The target is a stress-response A/B barrel domain-containing protein from Mortierellaceae: MAFIHIILLKFKESVTEQDAQEILRNLANIKNTLPGVIESVQLGVNFNHRSKGFTHGFTMVFKDRSALDTYIKAPEHVNVAKQYVHPNMEDILAFDYETADFSAPTL

The starting binder is a 119-residue nanobody: DVQLVESGGGLVQAGGSLRLSCAASGFLFGDHAVYWGRQAPGKGREWVSGIGAGGSGTAYASSVKGRFTISRDNAKNTLYLQMNNLKPEDTALYYCAKEKGIYDLEDYWGQGTQVTVSS

The two are predicted to dock like this:
Amino acid sequence: MAFIHIILLKFKESVTEQDAQEILRNLANIKNTLPGVIESVQLGVNFNHRSKGFTHGFTMVFKDRSALDTYIKAPEHVNVAKQYVHPNMEDILAFDYETADFSAPTL
Amino acid sequence: DVQLVESGGGLVQAGGSLRLSCAASGFLFGDHAVYWGRQAPGKGREWVSGIGAGGSGTAYASSVKGRFTISRDNAKNTLYLQMNNLKPEDTALYYCAKEKGIYDLEDYWGQGTQVTVSS
């Protein structure tokens, strides 16, 4: 079972694409500064018009709830969030779930 | 209620030092990352420095790195900012902050303490 952490980003109008790319690079680097916690991270720019104005995003995968909880509280994450992310956001959408096997019987 | 009360601001000449304190109450201070921000007149808020719950994991804005030191005393529920080699551009209202919750864009903020650096 894995824990999936999806974040969609809606930047303030003043934020340039160059700024947004720097923010994504700092988010990606958390995997390096907090080793052994994040299984994978994928980040990108939206190309779908059905985005509700969210233009960028990322997905992180964690082995278990303990790893996710470690990431949430880690200064390596919190400092990046407070320095680079939150000041530049119009809105954030967070969508977290634990994977399940929907091909298996529920019994 | 969450309360954050800053102190230690004042008027200081360029090159001088100040130590800011932030007294925290209404939450388990030792369980949370906390940070200092500042707001200069006519400008938006700027993140200055953050520190993890255990006192490790410090980070600094490039404009203050090497001059400012963040620390905390969890037994006293107090956050500190040691500011050395102060410059006129450090003039701002300094506030401490605690995140409200995961991905909330607004945090809990103190009222701030004024730091004025004269040339």

The site has a helical part, including target Ile72, Lys73, Val78, Asn79, Lys82 and His86, and a strand surface, including His5, Ile7, Ile92, Ala94 and Asp96. The binder's CDR2 and framework Trp47 sit around target Asn79, several binder side chains converge on Lys82, and CDR3 reaches across to the strands. Numbering is sequential along each chain rather than by an antibody scheme.

All structures and binding effects here are computational predictions, not measurements. Each mutant is built from and compared with the parent sequence, meaning the best design so far.

## Mutant 1: position 103

The tyrosine 103 to serine variant is dropped, as it is predicted to bind far worse. In the parent sequence, this CDR3 ring lies against target His5, Ile7 and Ala94. With serine, the binder has no reliable placement, which suggests that a hydroxyl on a short side chain cannot replace the ring's broad surface.

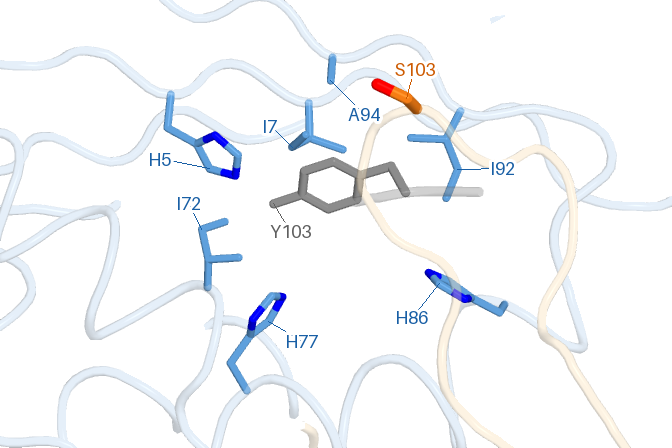
Tyrosine 103 to serine, overlaid on the parent pose near target His5, Ile7 and Ala94, with the old side chain gray, the new one orange and target residues blue. The close-ups each come from a single predicted structure, whose polar contacts are dashed; some don't hold up in repeat predictions, and the text doesn't count them.

## Mutant 2: position 35

If we change tyrosine 35 to phenylalanine, predicted binding holds about steady. Either CDR1 ring rests against target Lys82, so the hydroxyl looks dispensable. Binder Ile102 also picks up target Val78 without a clear benefit, and the parent sequence stays.

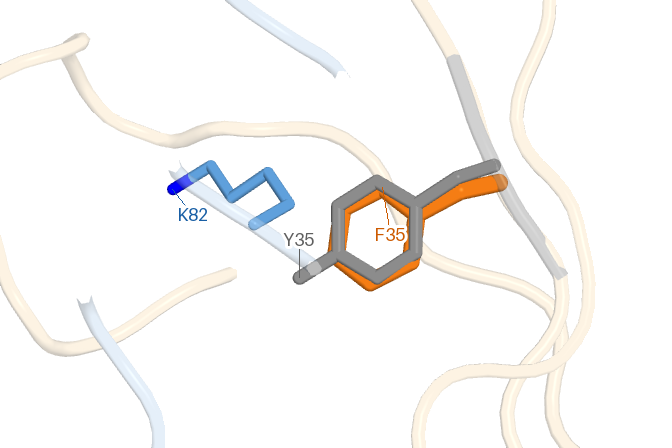
Tyrosine 35 to phenylalanine beside target Lys82.

## Mutant 3: positions 57 and 103

In the modelled complex, glycine 57 to tryptophan with tyrosine 103 to valine binds far less favorably than the parent sequence. Gly57 in CDR2 normally makes a backbone hydrogen bond to target Asn79, but this mutant finds no convincing pose. Added bulk at 57, loss of the ring at 103, or both could be responsible.

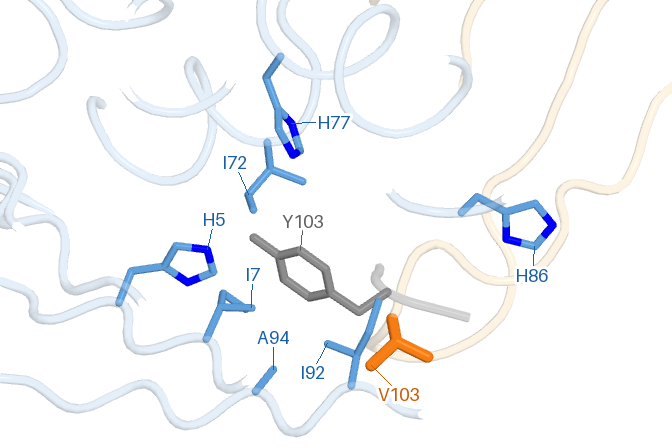
Tyrosine 103 to valine, with target His5, Ile7 and Ala94.

## Mutant 4: positions 59 and 103

Combining alanine 59 to leucine with tyrosine 103 to methionine is predicted to strongly disfavor complex formation. Ala59 in CDR2 fits against target Asn79, where leucine may be too large. Methionine is hydrophobic but offers the strands no flat face. Both explanations are tentative, since the mutant's position on the target is uncertain.

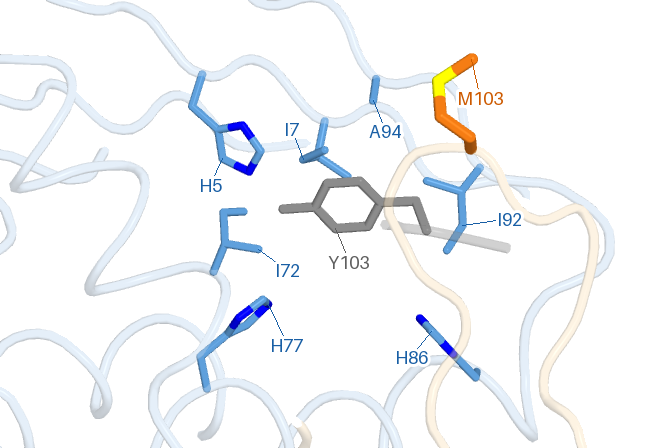
Tyrosine 103 to methionine, superimposed on the parent pose by target His5, Ile7 and Ala94.

## Mutant 5: positions 56 and 102

Per the model, serine 56 to leucine plus isoleucine 102 to valine probably impairs recognition severely. Binder Ser56 only grazes target Pro75, while Ile102 leans on target Ile72. The pair adds bulk in CDR2 and shortens a CDR3 contact residue, and no dependable pose remains to show which matters more.

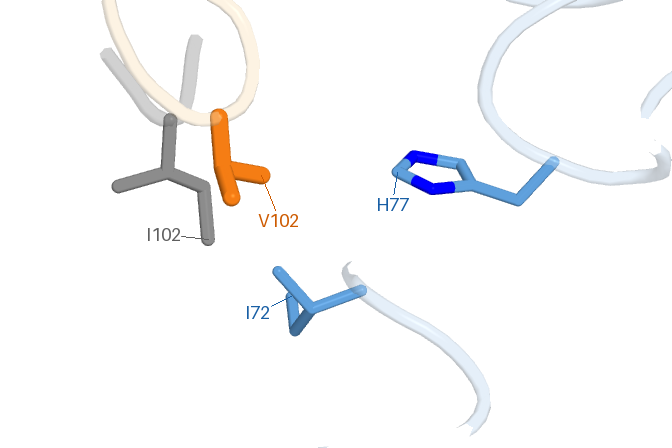
Isoleucine 102 to valine near target Ile72 and His77.

## Mutant 6: position 105

The leucine 105 to tyrosine variant is one to drop, with far worse predicted binding. Leu105 in CDR3 nestles among target His86, Met89, Asp91 and Ile92. The mutant cannot be placed with confidence, perhaps because this partly nonpolar spot cannot accommodate a long ring with a polar tip.

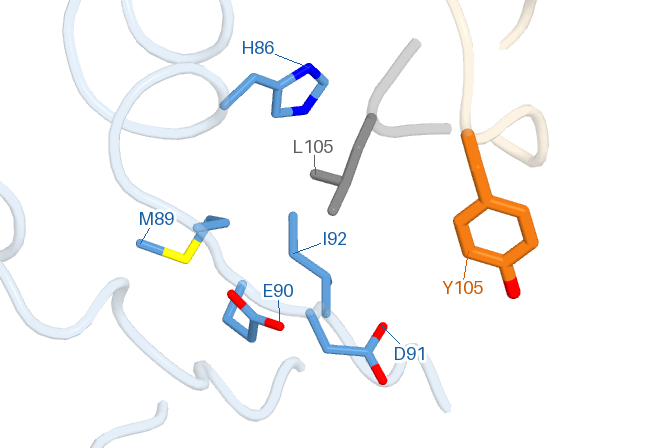
Leucine 105 to tyrosine, laid onto the parent pose among target His86, Met89, Asp91 and Ile92.

## Mutant 7: positions 34 and 105

If we introduce valine 34 to methionine and leucine 105 to phenylalanine, we see roughly unchanged computed binding. Neither residue at 34 holds a target contact, Phe105 keeps leucine's partners, and binder Ile102 gains target Val78. A ring seems tolerable at 105 in this setting, pointing to the hydroxyl as tyrosine's likely problem. Neither substitution is kept.

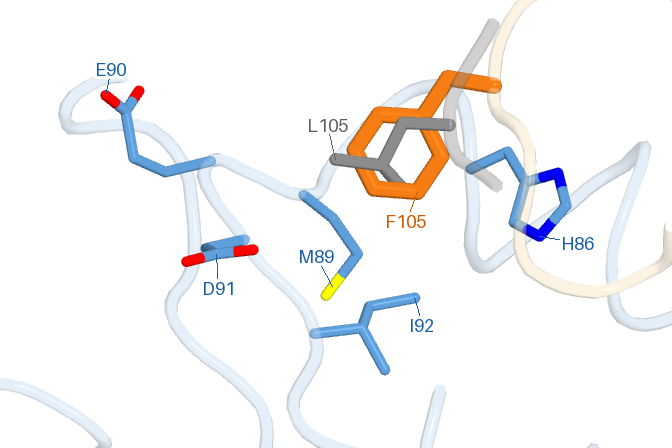
Leucine 105 to phenylalanine among target His86, Met89, Asp91 and Ile92.

## Mutant 8: positions 33 and 102

In the modelled complex, alanine 33 to asparagine with isoleucine 102 to aspartate binds far more favorably than the parent sequence. Ala33 in CDR1 hardly reaches target Val78, whereas Asn33 packs against it and hydrogen bonds to the backbone of target Lys73. Asp102 retains the contact with target Ile72, which binder Tyr103 now touches too.

An amide is a good partner for exposed backbone, and a carboxylate may suit the neighborhood of Lys73, but their contributions cannot be separated. Both substitutions carry forward.

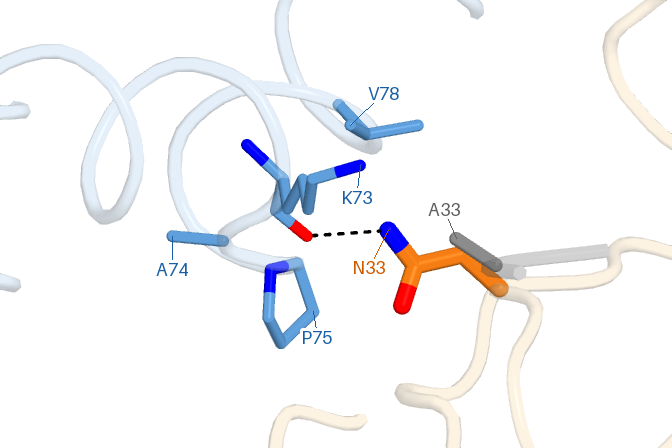
Alanine 33 to asparagine beside target Lys73, Ala74, Pro75 and Val78.

## Mutant 9: positions 33 and 57

Asparagine 33 to alanine together with glycine 57 to asparagine is expected to strongly disfavor the complex. No trustworthy pose emerges. Alanine cannot make the side-chain hydrogen bond to target Lys73, and replacing glycine may disturb the backbone that meets target Asn79.

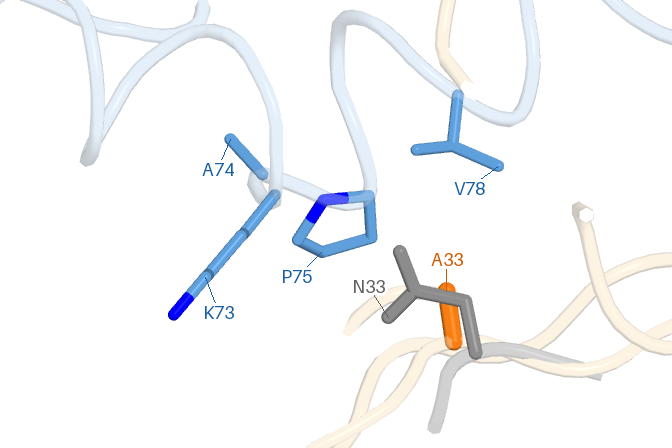
Asparagine 33 to alanine near target Lys73 and Val78.

## Mutant 10: position 51

Per the model, isoleucine 51 to asparagine probably does major harm to recognition. Both residues merely brush target Asn79, although binder Tyr103 loses its contact with target Ile72. The local contacts do not explain so large a drop. This position usually faces the nanobody core, so a polar residue may weaken the support under CDR2.

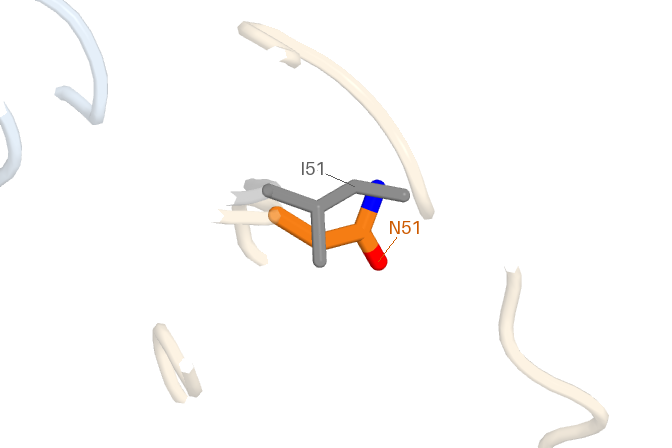
Isoleucine 51 to asparagine, with no target residue close enough to draw.

## Mutant 11: positions 33 and 52

The variant with asparagine 33 to isoleucine and glycine 52 to methionine is dropped for far worse predicted binding. Isoleucine lacks the amide that bonds to target Lys73, and methionine adds a long side chain where glycine skims target Pro75. Either could account for the lack of a settled pose.

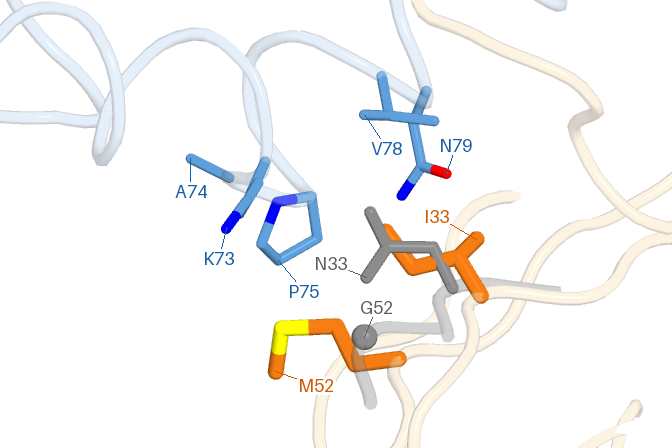
Asparagine 33 to isoleucine and glycine 52 to methionine, with target Lys73, Pro75 and Val78.

## Mutant 12: positions 52 and 107

If we introduce glycine 52 to lysine and aspartate 107 to glutamate, predicted binding becomes much looser. In the parent sequence, Asp107 of CDR3 lies against target Lys82 and forms a salt bridge with it. Glutamate keeps the charge but may misplace it, while lysine may crowd target Pro75. The mutant's geometry is too uncertain to tell.

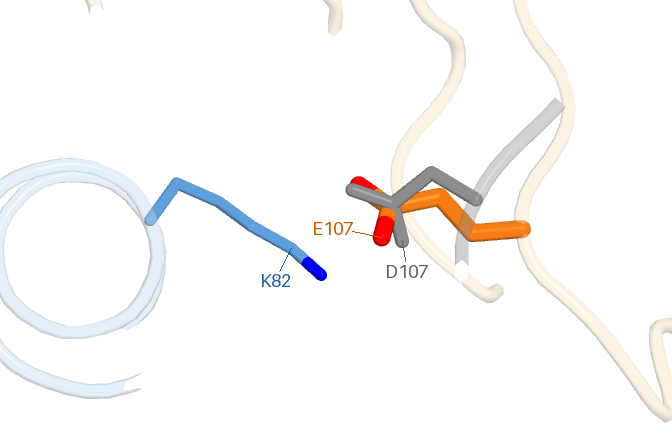
Aspartate 107 to glutamate, overlaid on the parent pose beside target Lys82.

## Mutant 13: positions 50 and 51

Modelled with the target, glycine 50 to arginine plus isoleucine 51 to valine binds far less favorably than the parent sequence. Both original residues make only glancing contact with target Asn79, and the mutant has no well-defined pose. Arginine's bulk is the more obvious suspect, though it is not tested alone.

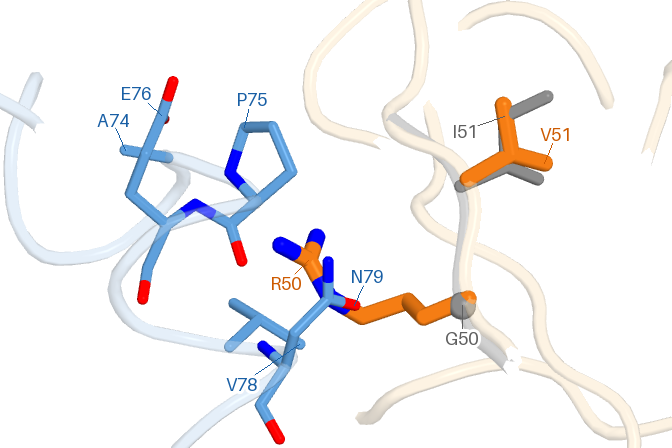
Glycine 50 to arginine and isoleucine 51 to valine, laid onto the parent pose near target Val78 and Asn79.

## Mutant 14: positions 103 and 107

Tyrosine 103 to threonine with aspartate 107 to glutamine is predicted to work strongly against complex formation. The parent's Tyr103 now contacts target His5, Ile72 and Ala94 and hydrogen bonds to Asp96. Threonine probably cannot span that surface, and neutral glutamine cannot form a salt bridge with target Lys82. The binder is left without a credible placement.

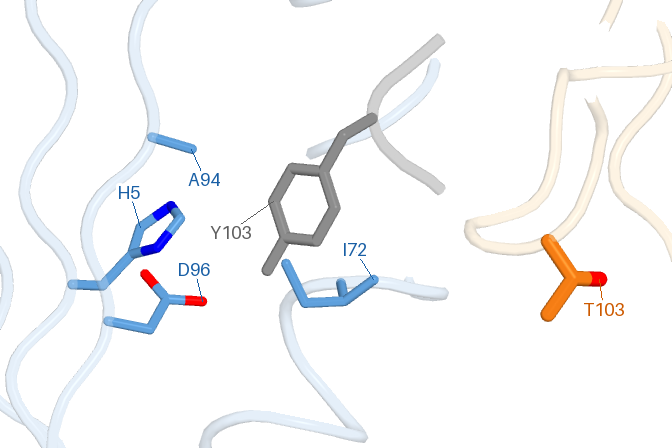
Tyrosine 103 to threonine, superimposed on the parent pose with target His5, Ile72, Ala94 and Asp96.

## Mutant 15: position 99

Per the model, glutamate 99 to proline probably enhances recognition. Both residues sit against target Lys82, but with proline, binder Asp104 gains a backbone hydrogen bond to that lysine. Giving up an acid beside a lysine may look costly, yet Glu99 shows no salt bridge. Proline plausibly holds CDR3 in a useful shape, and it joins the parent sequence.

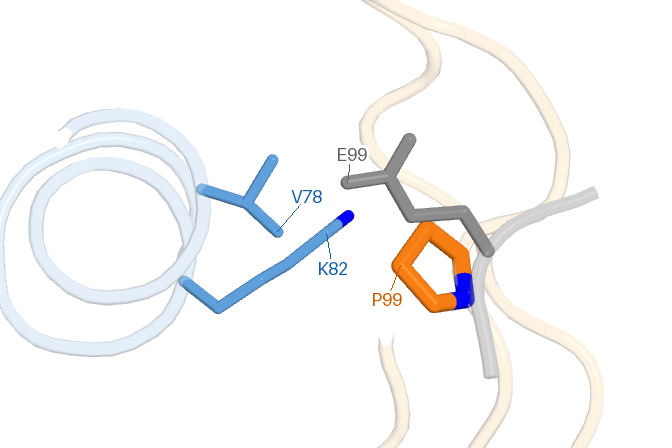
Glutamate 99 to proline beside target Val78 and Lys82.

## Mutant 16: positions 57 and 105

The variant with glycine 57 to asparagine and leucine 105 to phenylalanine is discarded, as computed binding is far worse. Asn57 trades the backbone bond to target Asn79 for contact with Pro75 and a hydrogen bond to Glu76. Phe105 keeps target His86, Met89 and Ile92 and adds Asp91. Because mutant 7 tolerates phenylalanine, suspicion falls on position 57, although the surrounding sequence differs.

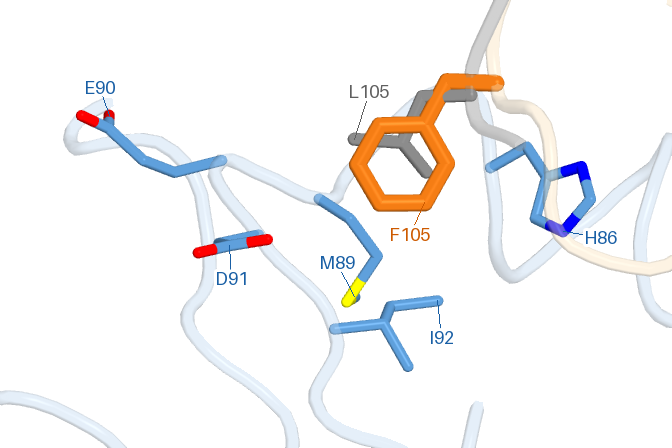
Leucine 105 to phenylalanine, with target His86, Met89, Asp91 and Ile92.

## Mutant 17: positions 35 and 53

If we introduce tyrosine 35 to phenylalanine and alanine 53 to proline, we get tighter predicted binding. The ring at 35 still meets target Lys82, and position 53 has no lasting target contact before or after, so contacts do not explain the gain. Phe35 alone is neutral in mutant 2, hinting that proline helps by stiffening CDR2, but that is not isolated. Both substitutions are kept.

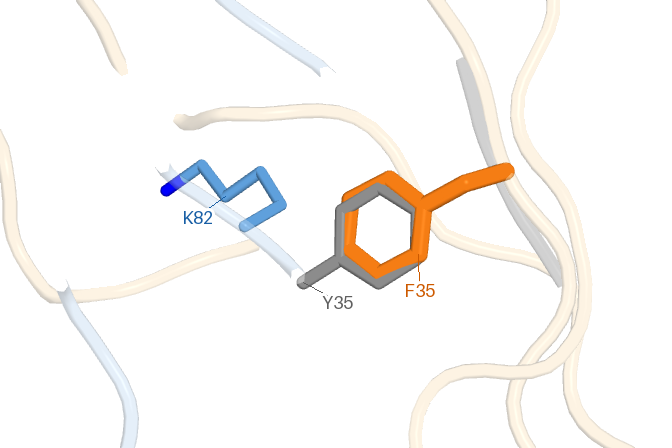
Tyrosine 35 to phenylalanine next to target Lys82.

## Mutant 18: positions 99 and 103

In the computed complex, proline 99 to tyrosine with tyrosine 103 to histidine binds far less favorably than the parent sequence. Tyr99 reaches target Val78 and His86 as well as Lys82, but His103 makes no stable contact. Binder Asp102 gives up target Ile72 and the salt bridge it has with Lys73 in the parent, bonding instead to His77 and His86. Binder Asp104 also loses its bond to Lys82. CDR3 appears to shift, and its new contacts do not compensate.

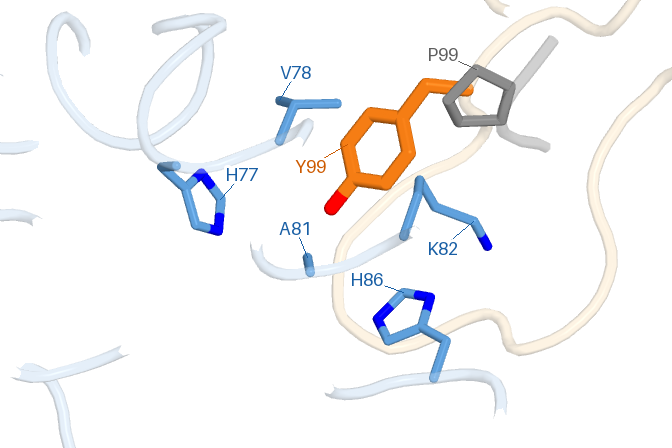
Proline 99 to tyrosine among target Val78, Lys82 and His86.

## Mutant 19: positions 99 and 105

Proline 99 to serine with leucine 105 to aspartate is expected to disfavor complex formation. Ser99 hydrogen bonds to target Lys82 and binder Asp102 gains packing against Lys73, but Asp105 keeps only target His86, losing Met89 and Ile92. Binder Tyr103 also lets go of target His5, Ala94 and Asp96. A charge at a nonpolar spot, a looser loop, or both may draw CDR3 off the strands.

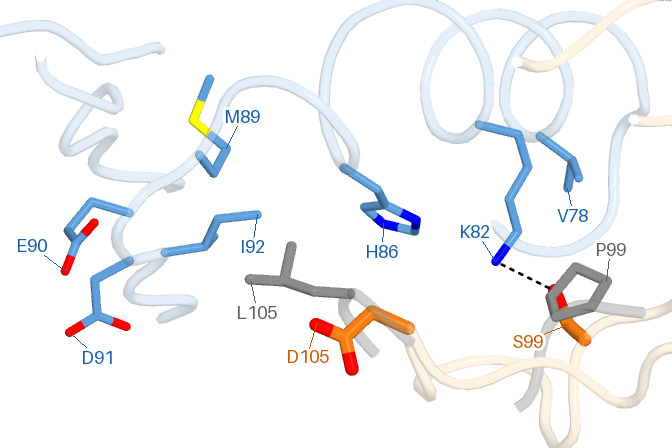
Leucine 105 to aspartate and proline 99 to serine, with target Lys82, His86, Met89 and Ile92.

## The best design and what the target wants

Mutant 17 is the best overall, with a confidently modelled interface and far better predicted binding than the start. It carries alanine 33 to asparagine, tyrosine 35 to phenylalanine, alanine 53 to proline, glutamate 99 to proline and isoleucine 102 to aspartate.

Its sequence is: DVQLVESGGGLVQAGGSLRLSCAASGFLFGDHNVFWGRQAPGKGREWVSGIGPGGSGTAYASSVKGRFTISRDNAKNTLYLQMNNLKPEDTALYYCAKPKGDYDLEDYWGQGTQVTVSS

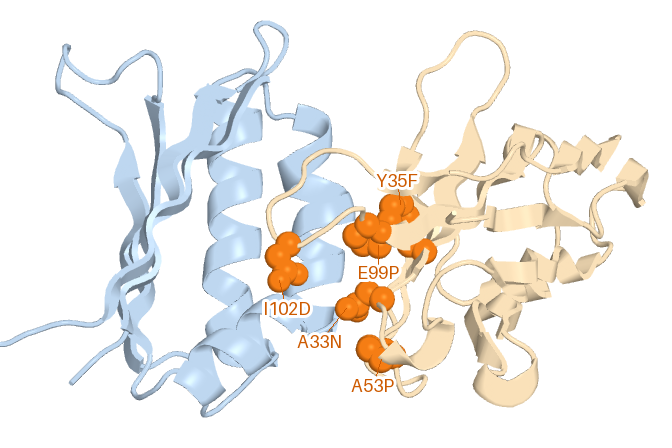
The final complex, with the target pale blue, the binder pale orange and side chains that differ from the start as orange spheres.

Toward the strands, the predictions favor tyrosine at binder position 103, covering target His5, Ile7, Ile72 and Ala94 and bonding to Asp96. They also favor a nonpolar residue at 105, with leucine the safest choice against target His86, Met89 and Ile92.

On the helical part, they favor binder Asn33 and Asp102 as a pair, engaging the backbone and charge of target Lys73 respectively. Target Lys82 is enclosed by binder Phe35, Trp47 and Pro99, with polar partners in Asp107 and the Asp104 backbone. Small binder residues, Gly57 and Ala59, meet target Asn79, and prolines at 99 and possibly 53 seem to help through loop shape.

The predictions argue against replacing binder Tyr103, putting a polar group at 105, or swapping Ile51 for a polar residue. Bulky replacements at 50, 52, 57 and 59 and changes to Asp107 also look risky, though that evidence comes only from paired substitutions.